The binder covered a largely nonpolar patch of its target, where helical residues met a short loop ending in an aspartate. The target was indole-3-glycerol-phosphate synthase from an unclassified Sulfurovum (possibly just one domain of it), and the binder was a 119-residue nanobody, numbered here sequentially along its chain.

Target sequence: MKIFGHKWIPSASFYKINILEDIQRTPPNGILLFNSLKEDIEYIDYCLKNALLLAIEVEDITEAIFANALGIKYIFIESHNAKEIMSIAQHYLFDTQILVKIISIEEIESLAKIGVDGVVFSEAIKH

Starting nanobody: QVQLQESGGGLVQAGGSLRLSCAASGSDSIIFVMGWYRQAPGKLRELVAAISKRGKTKYADSVKGRFTISRDNAKNTVYLQMNSLKAEDTAVYYCNAAAVIGREVGEYWGQGTQVTVSS

At the outset, the nanobody's CDR1 and CDR3 lay against target Ile65, Phe66, Ala69 and Tyr92, while CDR2 ran along the target loop from Leu93 to Asp95. Each variant was built on the best design so far, the incumbent, and compared with it. All structures and changes in binding were predicted, and none was measured.

## F32L/V100I

With F32L/V100I adopted, the nanobody was predicted to bind far more loosely. In the incumbent, CDR1 Phe32 rested on target Ile65, Ala69 and Tyr92, and CDR3 Val100 on Phe66 and Ala69. The variant could not be placed reliably on the target. Losing the broad ring or crowding Ala69 with isoleucine could each have been responsible.

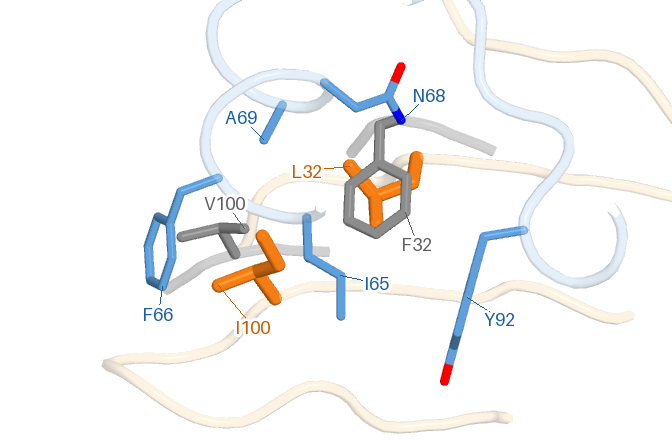
F32L/V100I near target Ile65, Phe66, Ala69 and Tyr92, with old side chains in gray, new ones in orange and target residues in blue. Dashes in these pictures mark polar contacts in a single prediction; a bond that most other predictions lack is treated as absent in the text.

## S52F

S52F was computed to be strongly unfavorable for binding. Ser52 in CDR2 sat against target Leu93 and hydrogen-bonded to Asp95. Phenylalanine has no hydroxyl to offer the carboxylate and needs much more room, which may explain why no dependable binding mode emerged.

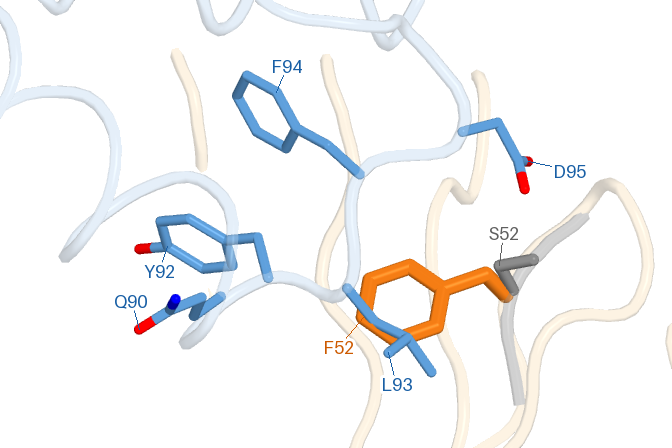
S52F laid onto the earlier design's pose, beside target Tyr92, Leu93, Phe94 and Asp95.

## A50F/K56M

Variant A50F/K56M brought a large loss of predicted affinity. In CDR2, Ala50 had only grazed target Leu93, while Lys56 lay along it and hydrogen-bonded to the Phe94 backbone. Methionine cannot donate that bond, and a ring at 50 may not have fitted, but the variant's placement was too uncertain to tell.

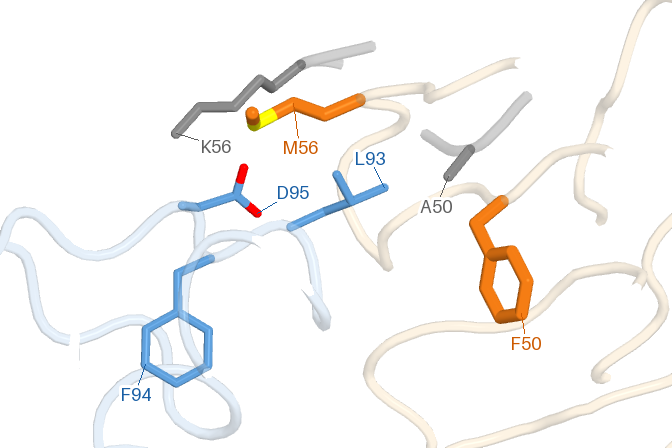
A50F/K56M next to target Leu93, Phe94 and Asp95.

## V105W/E107M

With V105W/E107M, binding was likely to be much poorer. In CDR3, Val105 had nestled against target Ile65 and Phe66, and Glu107 had hydrogen-bonded to His91 and Tyr92. No trustworthy complex was obtained. The added bulk of tryptophan and the loss of the carboxylate were both plausible causes.

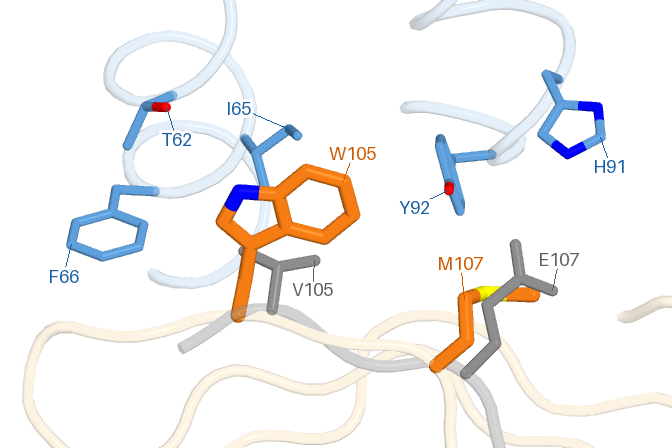
V105W/E107M with target Ile65, Phe66, His91 and Tyr92.

## R103L

Once R103L was adopted, the nanobody was predicted to bind more tightly. This CDR3 position only brushed target Phe66, whether as arginine or leucine, so the contacts did not explain the gain. An uncharged side chain may simply have suited the edge of the nonpolar patch. The variant became the incumbent.

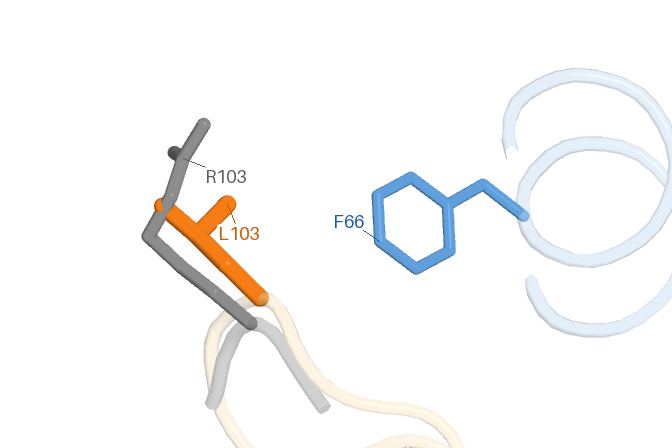
R103L beside target Phe66.

## F32L/E107M

F32L/E107M was highly unfavorable for predicted binding. It removed the ring that spanned target Ile65, Ala69 and Tyr92, along with the glutamate that bonded to His91 and leaned on Tyr92. The variant found no reliable position on the target. Both mutations had appeared in earlier losing pairs, but neither had been tested alone.

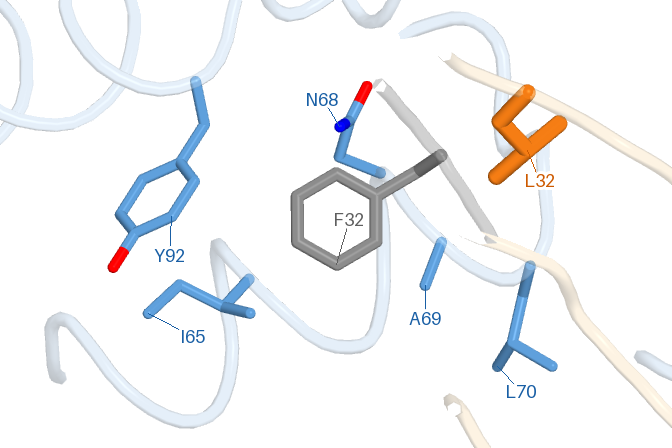
F32L among target Ile65, Asn68, Ala69, Leu70 and Tyr92.

## S52L

Variant S52L showed a steep drop in predicted affinity. Leucine might have suited neighboring target Leu93, but it could not keep the serine's hydrogen bond to Asp95, and the binding mode became uncertain. Together with S52F, this suggested that the site needed a small side chain, a polar one, or both.

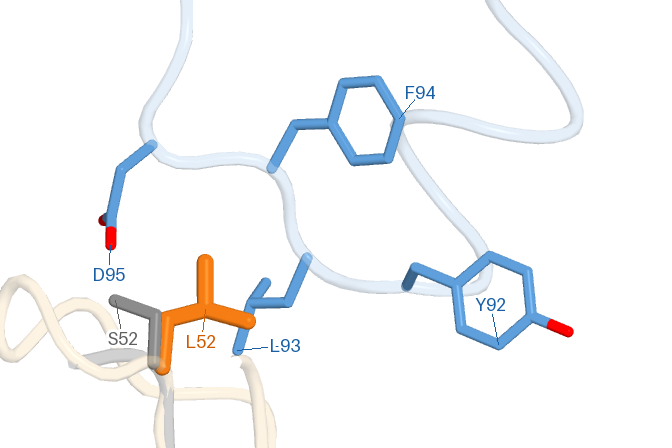
S52L overlaid on the earlier design's pose, near target Leu93, Phe94 and Asp95.

## V33F/K58R

With V33F/K58R, binding was expected to be better. In CDR1, Phe33 met the same target residues as the valine, Tyr92 and Leu93, presumably over a broader surface. In CDR2, Lys58 had by this point only rested on Leu93. Arg58 kept that contact and added hydrogen bonds to the backbone of Gln90 and His91, a role suited to its wide guanidinium group.

Elsewhere, binder Lys53 lost its backbone bond to Asp95, and binder Arg54 no longer sat near the like charge of target Lys73. The gain could not be split between the mutations, and both joined R103L in the new incumbent.

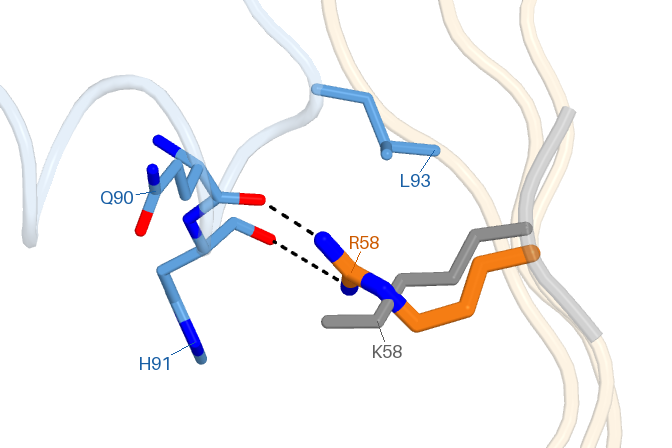
K58R with target Gln90, His91 and Leu93.

## R54K

With R54K in place, the nanobody was predicted to bind about as before. Either CDR2 residue lay against target Asp95 and hydrogen-bonded to it through the binder's backbone, a bond that needs no particular side chain. The incumbent kept Arg54.

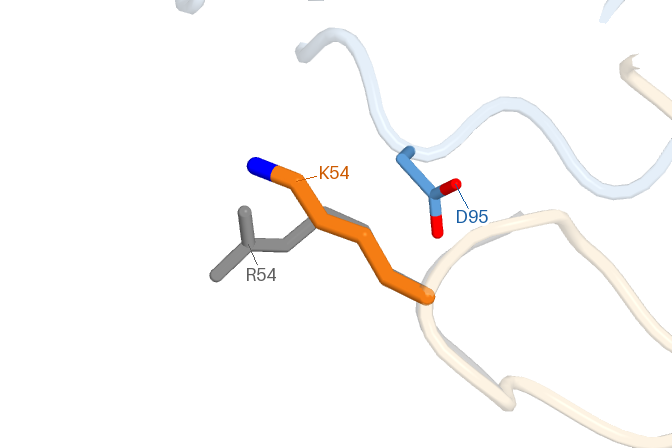
R54K against target Asp95.

## R54N/E107F

R54N/E107F was modelled as unfavorable for binding. Asn54 preserved both the backbone bond and the contact with target Asp95, though it gave up a positive charge near that acid. Phe107 rested on Tyr92 but lacked the glutamate's hydrogen bond to it. Either loss could have accounted for the result.

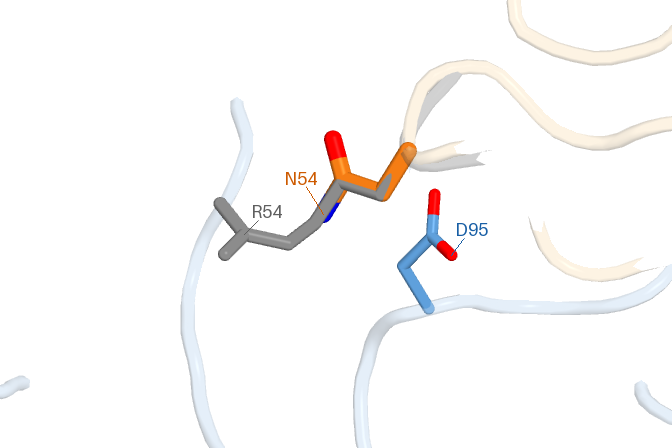
R54N against target Asp95.

## K53L/K56R

Variant K53L/K56R left predicted affinity roughly level. In CDR2, Lys53 had hydrogen-bonded to the backbone of target Ala69, whereas leucine only skimmed Ala69 and Asp95. Arg56 kept the bond to the Phe94 backbone but came away from Leu93. The bond from Lys53 thus seemed dispensable in this pairing, and the incumbent stayed.

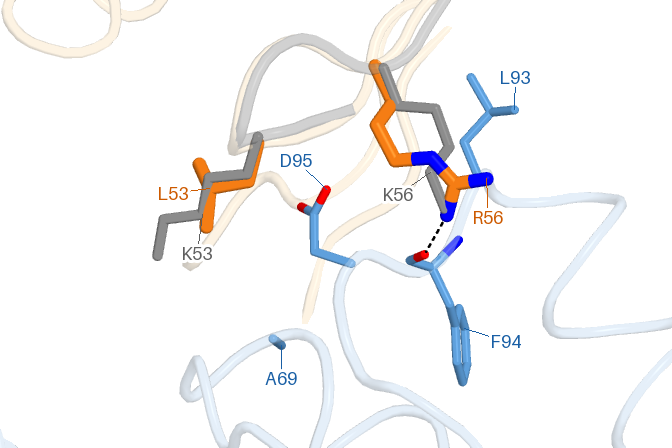
K53L/K56R near target Ala69, Leu93, Phe94 and Asp95.

## T57M

With T57M, binding was likely to be comparable. Threonine and methionine alike made only glancing contact with target Leu93 from this CDR2 position. The longer side chain apparently found nothing more to hold, and it was not kept.

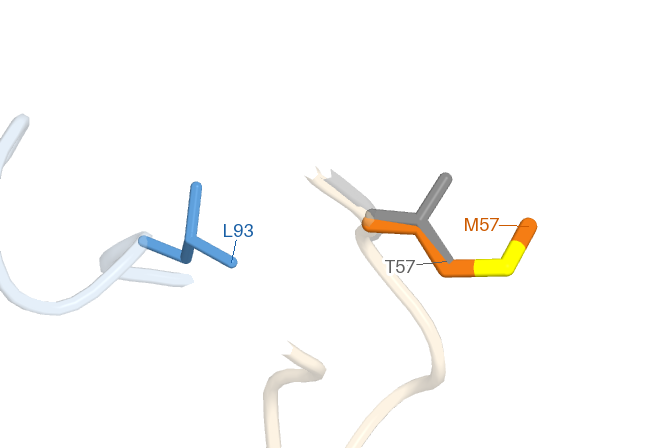
T57M near target Leu93.

## L103M/E104Y

With L103M/E104Y adopted, the nanobody was expected to bind much as before. Both CDR3 positions stayed at the fringe of target Phe66, and the new tyrosine made no close contact with its ring. Methionine, like leucine, left position 103 uncharged, consistent with the earlier reading of R103L. The incumbent was unchanged.

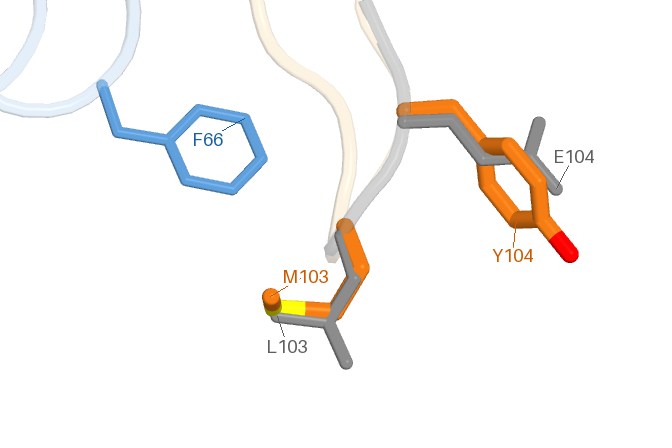
L103M/E104Y around target Phe66.

## I51D/K56A

I51D/K56A was predicted to be unfavorable for binding. Ala56 lost the lysine's hydrogen bond to the target Phe94 backbone and only just reached Leu93 and Asp95. Position 51 stayed marginal to Leu93, but this isoleucine usually points into a nanobody's core, where a charge could disturb CDR2. The two possible costs were not separated.

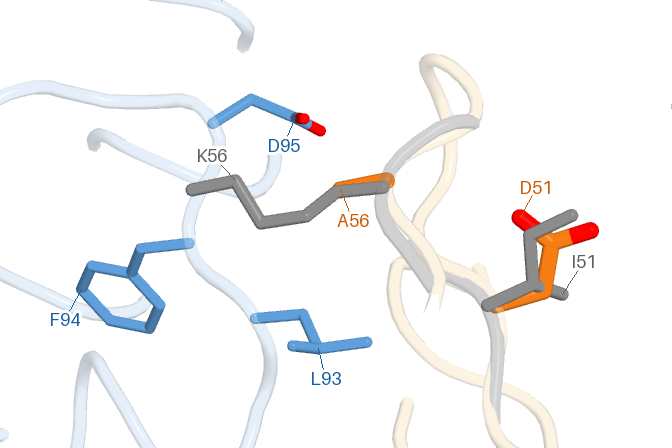
I51D/K56A near target Leu93, Phe94 and Asp95.

## F33P/R58K

Variant F33P/R58K gave a large fall in predicted affinity. Pro33 still met target Tyr92 but lost Leu93. Lys58 gave up the backbone bonds to Gln90 and His91 and scarcely reached Leu93. Binder Lys53 also lost its bond to Ala69, although Glu107 regained one to His91. Weaker coverage of Leu93 from both positions probably contributed, and proline may also have distorted CDR1.

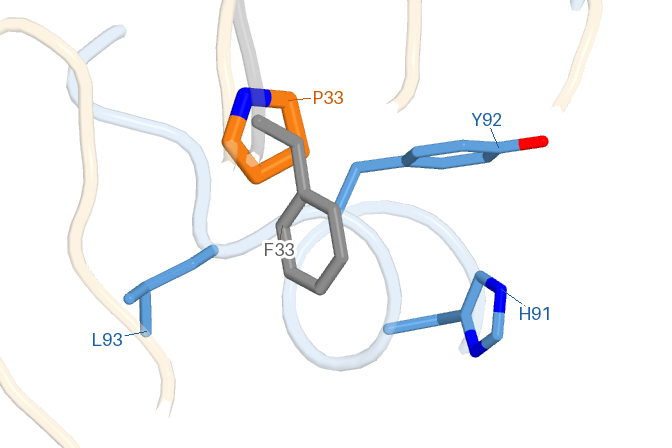
F33P with target His91, Tyr92 and Leu93.

## K56R

With K56R alone, binding was likely to be about the same. Arginine again held the hydrogen bond to the target Phe94 backbone and gave up contact with Leu93. Since the variants carrying methionine or alanine here had fared worse, albeit with other mutations present, a long, positively charged hydrogen-bond donor seemed more important than that contact. Lys56 was retained.

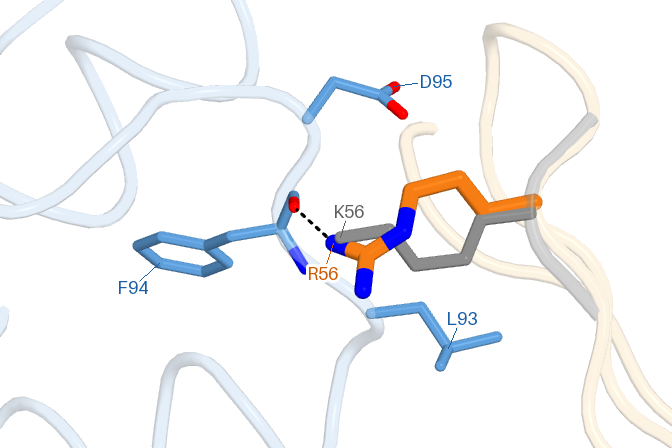
K56R along target Leu93, Phe94 and Asp95.

## The resulting design

The best design was V33F/K58R/R103L. It was predicted to bind far better than the starting nanobody, and its modelled interface was moderately confident.

Final nanobody: QVQLQESGGGLVQAGGSLRLSCAASGSDSIIFFMGWYRQAPGKLRELVAAISKRGKTRYADSVKGRFTISRDNAKNTVYLQMNSLKAEDTAVYYCNAAAVIGLEVGEYWGQGTQVTVSS

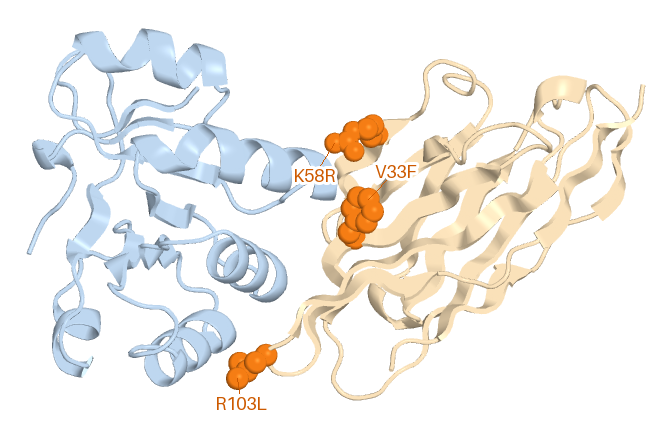
The whole final complex, with the target in pale blue, the nanobody in pale orange and the side chains that differ from the start as orange spheres.

## What the target wanted

The predictions favored nonpolar coverage of target Ile65, Phe66, Ala69, Tyr92 and Leu93. The binder supplied it through aromatic Phe32 and Phe33 and the aliphatic Ile30, Ala98, Val100 and Val105, with an uncharged residue preferred at the peripheral position 103.

Around that patch, they favored polar partners: a small hydroxyl at 52 for target Asp95, lysine or arginine at 56 for the Phe94 backbone, arginine at 58 for the Gln90 and His91 backbone, and glutamate at 107 for Tyr92. Position 54 bonded to Asp95 through its backbone and accepted either lysine or arginine, while 53, 57 and 104 tolerated the substitutions tried.

The clearest thing to avoid was a larger hydrophobic residue at 52. With less certainty, because the mutations came in pairs, the predictions also disfavored shrinking Phe32, proline at 33, extra bulk at 50, 100 or 105, a charge at 51, and nonpolar replacements at 56 or 107.